# Side-chain swaps in a nanobody against an archaeal cold-shock protein

The target is a cold-shock protein from Archaea.

Target sequence: MEGTVKWFNRRKGYGFLAGDDGNEYFVHHSAVQGDAFLNENDKVTFEPVQDDRGRKAQNVVKADGQGQEQEQEEEQKEE

Starting nanobody sequence: EVQLQASGGGLVQAGGSLRLSCAASGSIDSSWAVAWYRQSPGKERELVAKSVRGKTTYADSVKGRFTISNDAAKNTVDLQMNSLKPEDTAVYYCNAIDLVYYFLGNDEYGVWGQGTQVTVSS

Co-folded model of the target and the binder:
Amino acid sequence: MEGTVKWFNRRKGYGFLAGDDGNEYFVHHSAVQGDAFLNENDKVTFEPVQDDRGRKAQNVVKADGQGQEQEQEEEQKEE
Amino acid sequence: EVQLQASGGGLVQAGGSLRLSCAASGSIDSSWAVAWYRQSPGKERELVAKSVRGKTTYADSVKGRFTISNDAAKNTVDLQMNSLKPEDTAVYYCNAIDLVYYFLGNDEYGVWGQGTQVTVSS
């Protein structure tokens, strides 16, 4: 599934994606391939999973191959 | 650290109403999943209501009668219970857990309040 990063908190290691299906998906940094950092508005592909806790993303990959570790410069809005 | 304190229980006649409150010692905001559970004697603890990122879920037995809500002014998570029935008699517990642990299934990091007794007489 394709989607876009709505928000990601680097300190807490989680955020949410907007899937192309119109649903919101929880993402933990451990589900991101290649130790890439997610930034708001990044385009991603992911495997959607749903259980009794809600919708989650697995196998998250930045869709256009934008620098994974090299694009670590982001503003953290929580601080 | 967050500590929870539940209050509002008591004895009420069938058809009556009660409002339970779960006061938090720290700030509980949208980064927390919050829930109310109950346990009757000889039964397992069951989910009554939960709120996760503004999405509420209710047990079928209380749907339409109970409402979970946040009161930001009091820093509480409330459970409004209307049209109470004798089968609602139980000890009610509040629970809060950070969203990261909630979604990962690490319930051991959840915080529990002490129970408050609700008794509904027929």

Every structure and every effect on binding described here is predicted by computation rather than measured.

## 1. F103→R

Binder F103, in the CDR3 loop, rests against target F16, F26, R53 and K56, and its backbone hydrogen-bonds to K56. Swapping it for arginine greatly reduces predicted binding.

The variant has no reliable bound structure. A likely reason is that arginine removes a ring from an aromatic patch and brings positive charge close to two basic target residues. The starting design remains the parent sequence.

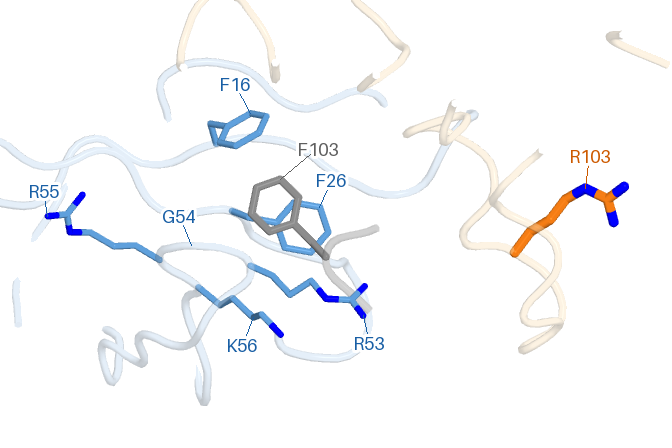
F103→R laid onto the parent's pose, with the old side chain in gray, the new one in orange and target residues, including F16, F26, R53 and K56, in blue. Here and below, any dashes link polar atoms that lie close in one sampled model; a bond that most other predictions lack is treated as absent in the text.

## 2. V100→L

In CDR3, V100 lies against target Y14. With leucine in its place, predicted binding is improved.

L100 keeps the Y14 contact, and a salt bridge appears between binder D98 and target K12. Leucine is one carbon larger and may fill the space beside the tyrosine ring better. This variant becomes the parent sequence.

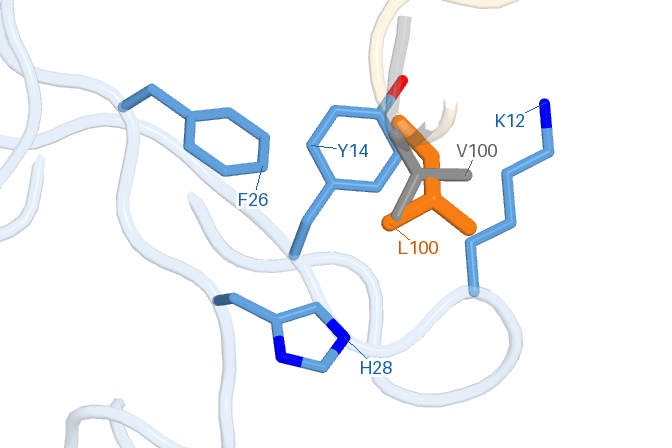
V100→L beside target K12, Y14, F26 and H28.

## 3. S31→D

S31, in CDR1, only grazes target K12 and Y14. An aspartate here leaves predicted binding essentially unchanged.

D31 brushes target W7 and Y14 and forms no salt bridge with K12, so the position seems too peripheral for the charge to matter. The parent sequence keeps S31.

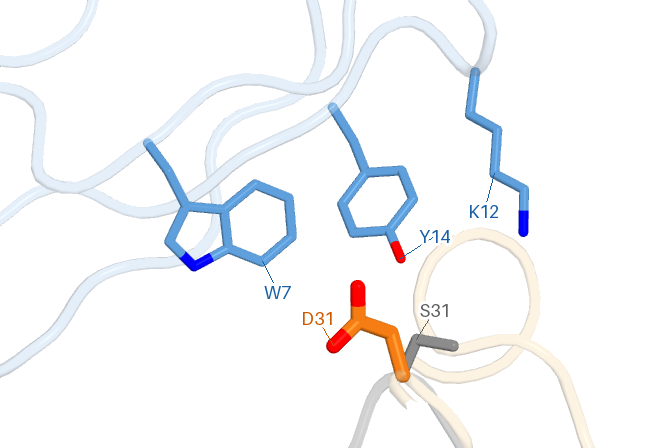
S31→D near target W7, K12 and Y14.

## 4. K50→R, L99→Q and Y101→Q

K50, in CDR2, hydrogen-bonds to the backbone of target D52. In CDR3, L99 sits against target Y14 and F16, while Y101 has no lasting target contact. Together, the swaps to arginine and two glutamines improve predicted binding.

Q99 keeps both ring contacts and adds a hydrogen bond to target Y14. R50 loses the bond to D52, and Q101 just reaches target R53. Binder L100 and L104 now meet target F26, although the D98 salt bridge and the packing of F103 against target K56 disappear.

Glutamine plausibly suits position 99 because it can lie along a ring while offering a polar tip, but no single swap can be credited. All three enter the parent sequence.

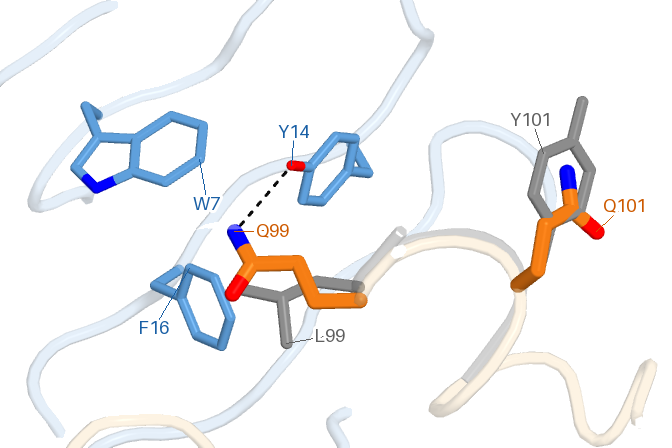
L99→Q and Y101→Q with target W7, Y14 and F16.

## 5. K55→L, F103→N and G105→A

K55, in CDR2, sits near the like charge of target R53's close neighbor R55. In CDR3, F103 contacts target F16, F26 and R53, and G105 skims that same R53. Predicted binding is sharply reduced by these swaps.

No dependable pose emerges. Trading the phenyl ring for a small polar amide may cost more than any relief of charge repulsion returns, though the effects cannot be separated. None of the swaps is kept.

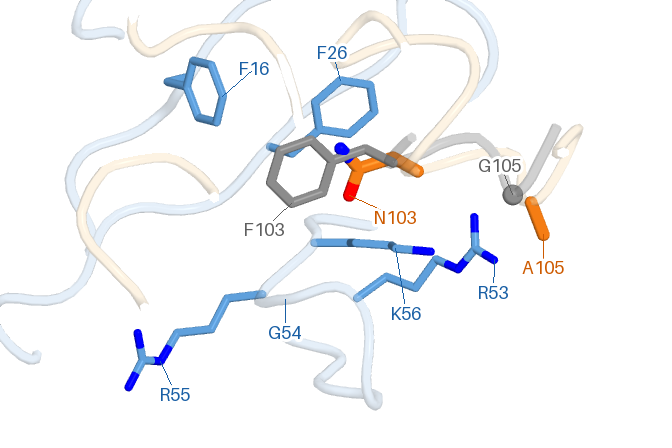
F103→N and G105→A among target F16, F26 and R53 through K56.

## 6. Y102→K

Y102, in CDR3, lies against target R53 and is also tied to it by hydrogen bonds involving the backbone of each residue. Lysine at this position strongly reduces predicted binding.

The complex can no longer be modelled with confidence. A flat ring is a good partner for arginine, whereas lysine probably offers less surface and adds a repelling charge. Y102 stays.

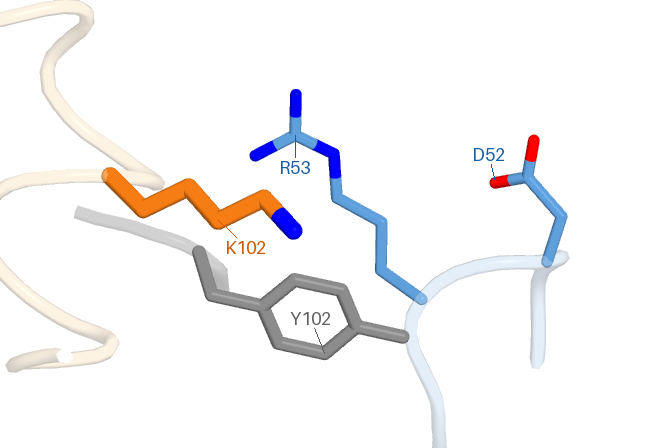
Y102→K next to target D52 and R53.

## 7. L100→V and F103→Y

Binder L100 touches target Y14 and F26, while F103 touches target F16, F26 and R53. When the first returns to valine and the second gains a hydroxyl, predicted binding is greatly reduced.

Y103 retains the phenylalanine's contacts, but V100 reaches only Y14, and binder Q99 loses both its hydrogen bond and its packing with that ring. Binder R53 also moves away from the like charge of target K6. The shorter valine may loosen the fit around Y14, and the hydroxyl may carry its own cost. The parent sequence stands.

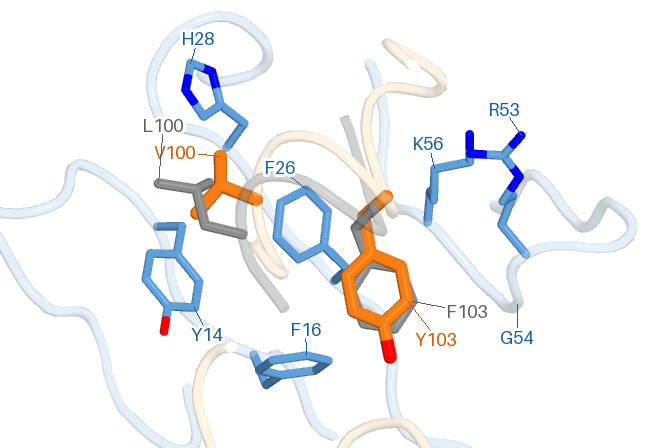
L100→V and F103→Y with target residues including Y14, F16, F26 and R53.

## 8. R53→S, Y102→R and F103→Y

The binder's own R53, in CDR2, forms a salt bridge with target E24, leans on F16 and lies near the positive K6. Binder Y102 and F103 both contact the target's R53, with F103 also on F16 and F26. This combination reduces predicted binding by a wide margin.

Its bound arrangement is uncertain. Serine cannot make the salt bridge, and R102 would face another arginine, so several causes are plausible. The variant is set aside.

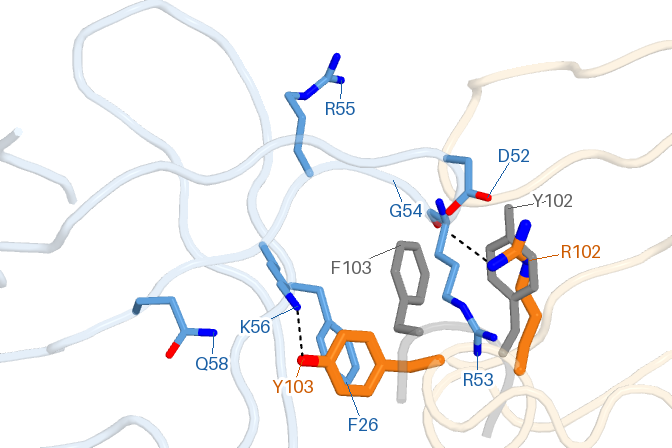
Y102→R and F103→Y with target residues including F26, D52, R53 and K56.

## 9. Y102→E

This swap replaces the binder ring lying against target R53 with a negatively charged side chain. Predicted binding is heavily reduced.

Although glutamate could in principle pair with arginine, no convincing complex forms. Since lysine fares poorly too, the position appears to need a ring more than either charge. The parent sequence retains tyrosine.

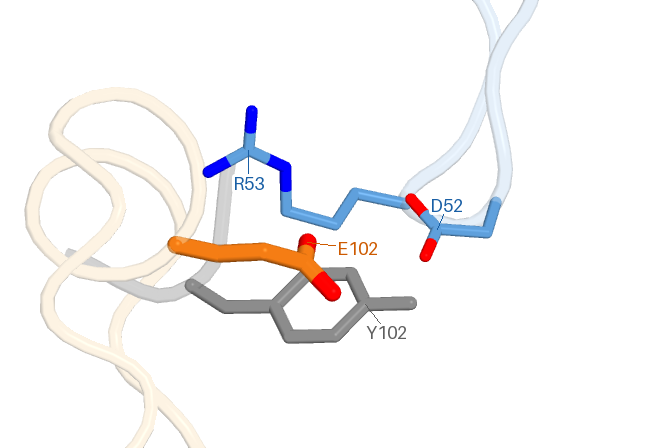
Y102→E beside target D52 and R53.

## 10. Y102→G

Glycine removes the side chain that binder Y102 lays against target R53, leaving only the backbone. The result is a large reduction in predicted binding.

The variant has no trustworthy pose. Backbone hydrogen bonding alone seems insufficient, and glycine may also make the loop too flexible. The swap is dropped.

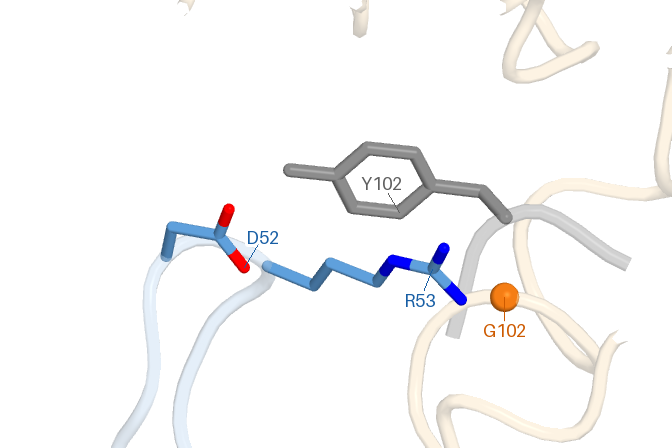
Y102→G with target D52 and R53.

## 11. R53→K and Y102→R

Binder R53 pairs with target E24 and touches F16, while Y102 rests on target R53. With lysine and arginine in these respective positions, predicted binding is far reduced.

New contacts cannot be assigned reliably. Lysine preserves the charge at position 53, so the lost ring at 102 is the likelier cause, in line with the single swaps there. Neither change is carried forward.

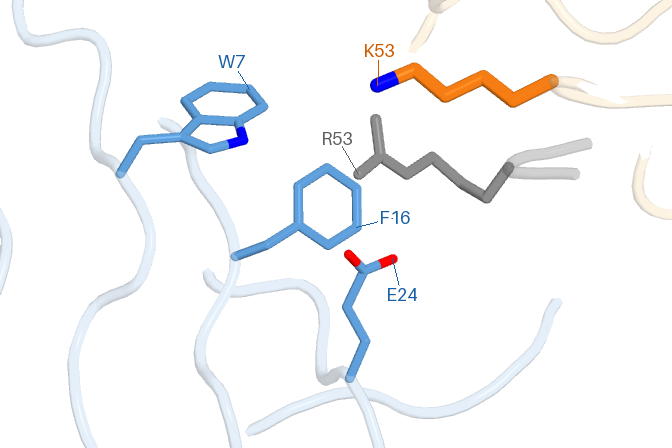
Binder R53→K laid onto the parent's pose, near target W7, F16 and E24.

## 12. F103→W and G105→I

Binder F103 fits against target F16, F26 and R53, and G105 makes only glancing contact with that arginine. Enlarging both residues reduces predicted binding severely.

The nanobody finds no well-defined placement. Tryptophan may be too large for the site, or isoleucine may crowd the loop where glycine lets it bend. The parent sequence is retained.

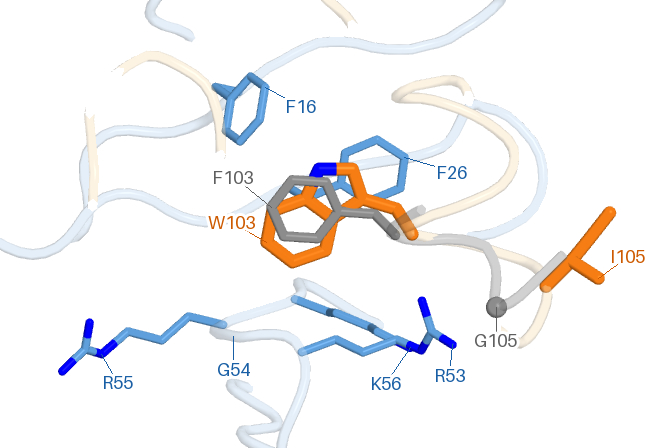
F103→W and G105→I among target F16, F26 and R53 through K56.

## 13. L100→A

Binder L100 spans target Y14 and F26. Trimming it to alanine greatly reduces predicted binding.

A100 still touches both rings, but binder Q99 loses its hydrogen bond to Y14, as it does in variant 7. Leucine's bulk probably covers the rings more fully and helps hold its neighbor in position. L100 stays.

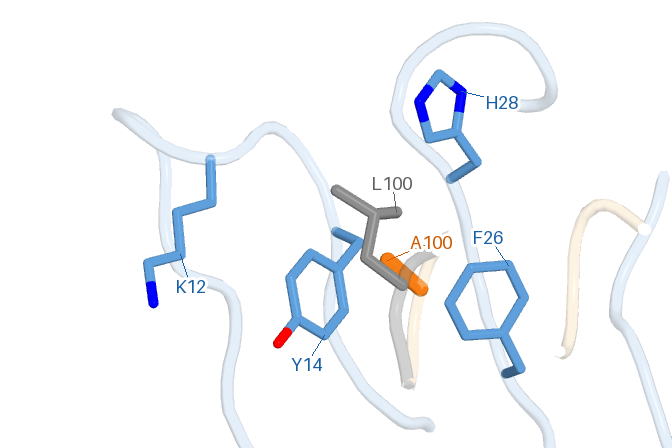
L100→A near target K12, Y14, F26 and H28.

## 14. Q99→Y and G105→Y

Binder Q99 lies against target Y14 and F16 and hydrogen-bonds to Y14, while G105 lightly touches target R53. Tyrosines at both positions leave predicted binding much reduced.

No clear pose is obtained. Either ring could overcrowd the interface, and the glutamine's hydrogen bond may be lost as well. Both swaps are discarded.

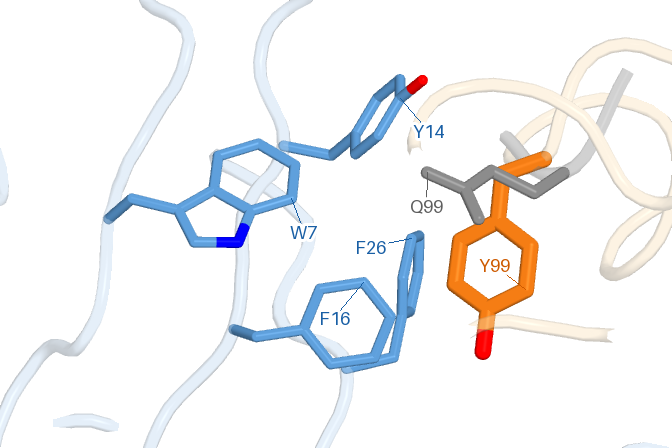
Q99→Y with target W7, Y14, F16 and F26.

## 15. D98→P and Y102→W

In the parent's CDR3, D98 has no persistent target contact, and Y102 holds target R53 through packing and hydrogen bonds. Predicted binding is improved with proline and tryptophan in their places.

W102 makes the same kinds of contact as tyrosine, and P98 likewise stays off the target, so the contacts at these positions do not explain the gain. The broader ring may cover more of the arginine, or proline may stiffen the loop in a useful shape. Both swaps join the parent sequence.

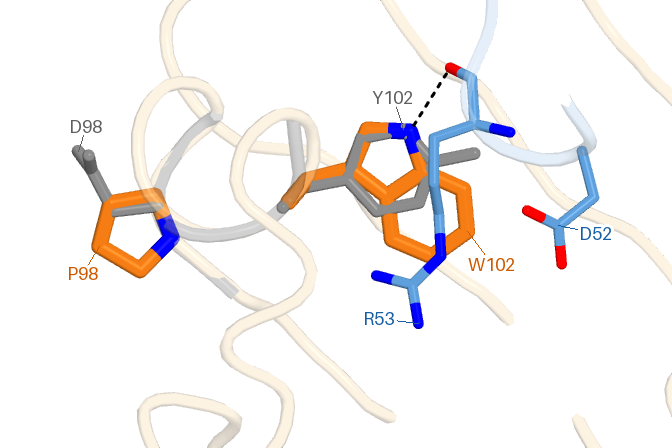
D98→P and Y102→W with target D52 and R53.

## 16. R53→H, L100→S and D107→G

Binder R53 now hydrogen-bonds to the backbone of target E79, besides contacting E24 and F16. In CDR3, L100 covers target Y14 and F26, and D107 forms a salt bridge with target R53. The three swaps strongly reduce predicted binding.

The resulting pose is too uncertain to read. Two salt bridges and a hydrophobic contact are at risk together, and any of them could account for the drop. The variant is not kept.

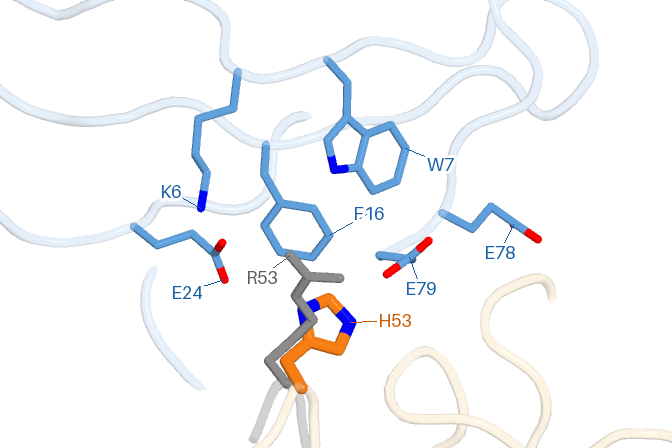
Binder R53→H with target residues including K6, F16, E24 and E79.

## 17. R53→D and F103→L

Binder R53 pairs with target E24 and shares target F16 with F103, which also contacts target F26 and R53. With aspartate and leucine substituted, predicted binding is sharply reduced.

There is no reliable complex to inspect. Aspartate probably repels E24, and leucine, though hydrophobic, lacks a flat face for the aromatic patch. The parent sequence stays as it is.

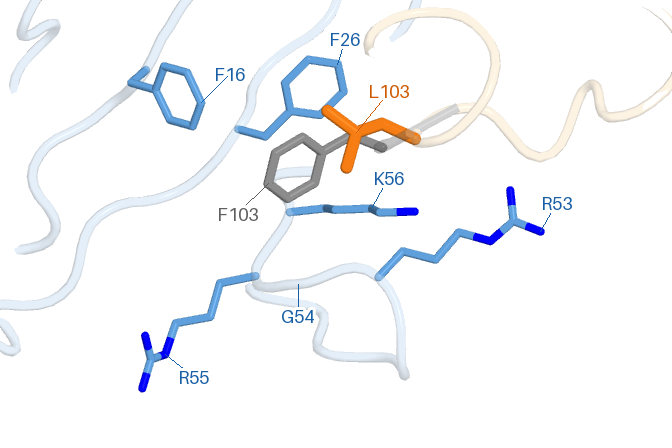
F103→L among target F16, F26 and R53 through K56.

## The best design and what the target wants

Variant 15 is the best overall, with predicted binding greatly improved over the start. It carries K50→R, D98→P, L99→Q, V100→L, Y101→Q and Y102→W.

Final sequence: EVQLQASGGGLVQAGGSLRLSCAASGSIDSSWAVAWYRQSPGKERELVARSVRGKTTYADSVKGRFTISNDAAKNTVDLQMNSLKPEDTAVYYCNAIPQLQWFLGNDEYGVWGQGTQVTVSS

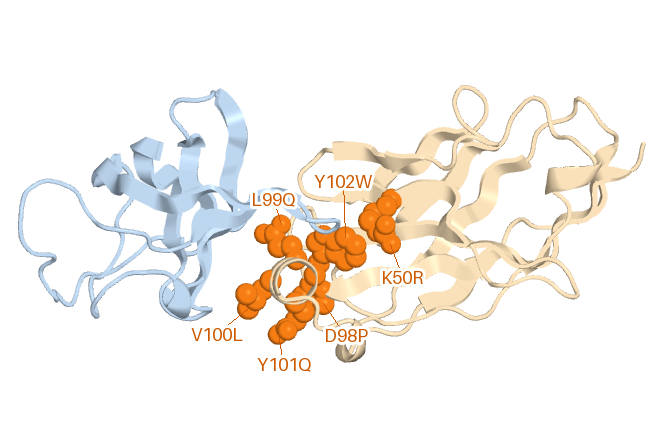
The final complex, with the target in pale blue, the binder in pale orange and the side chains that differ from the start as orange spheres.

In this confidently modelled interface, CDR3 does most of the work, covering target Y14, F16, F26 and H28 and gripping target R53. On the aromatic patch, the predictions favor leucine over smaller residues at binder position 100, and phenylalanine at 103. Every variant that replaces F103 fares much worse, although only arginine is tested alone. Binder Q99 adds packing and a hydrogen bond to Y14, and L104, which is never varied, lies against F26 and H28.

Against target R53, the predictions favor an aromatic ring at position 102, either tyrosine or tryptophan, the latter seen only together with P98. The best design also keeps two salt bridges, from binder D107 to target R53 and from binder R53 to target E24, though neither is tested in isolation.

For predicted binding, the clearest things to avoid are a charged residue or glycine at 102, arginine at 103 and a small side chain at 100. Replacing binder R53 or enlarging G105 also looks unfavorable, but that evidence comes only from combined swaps.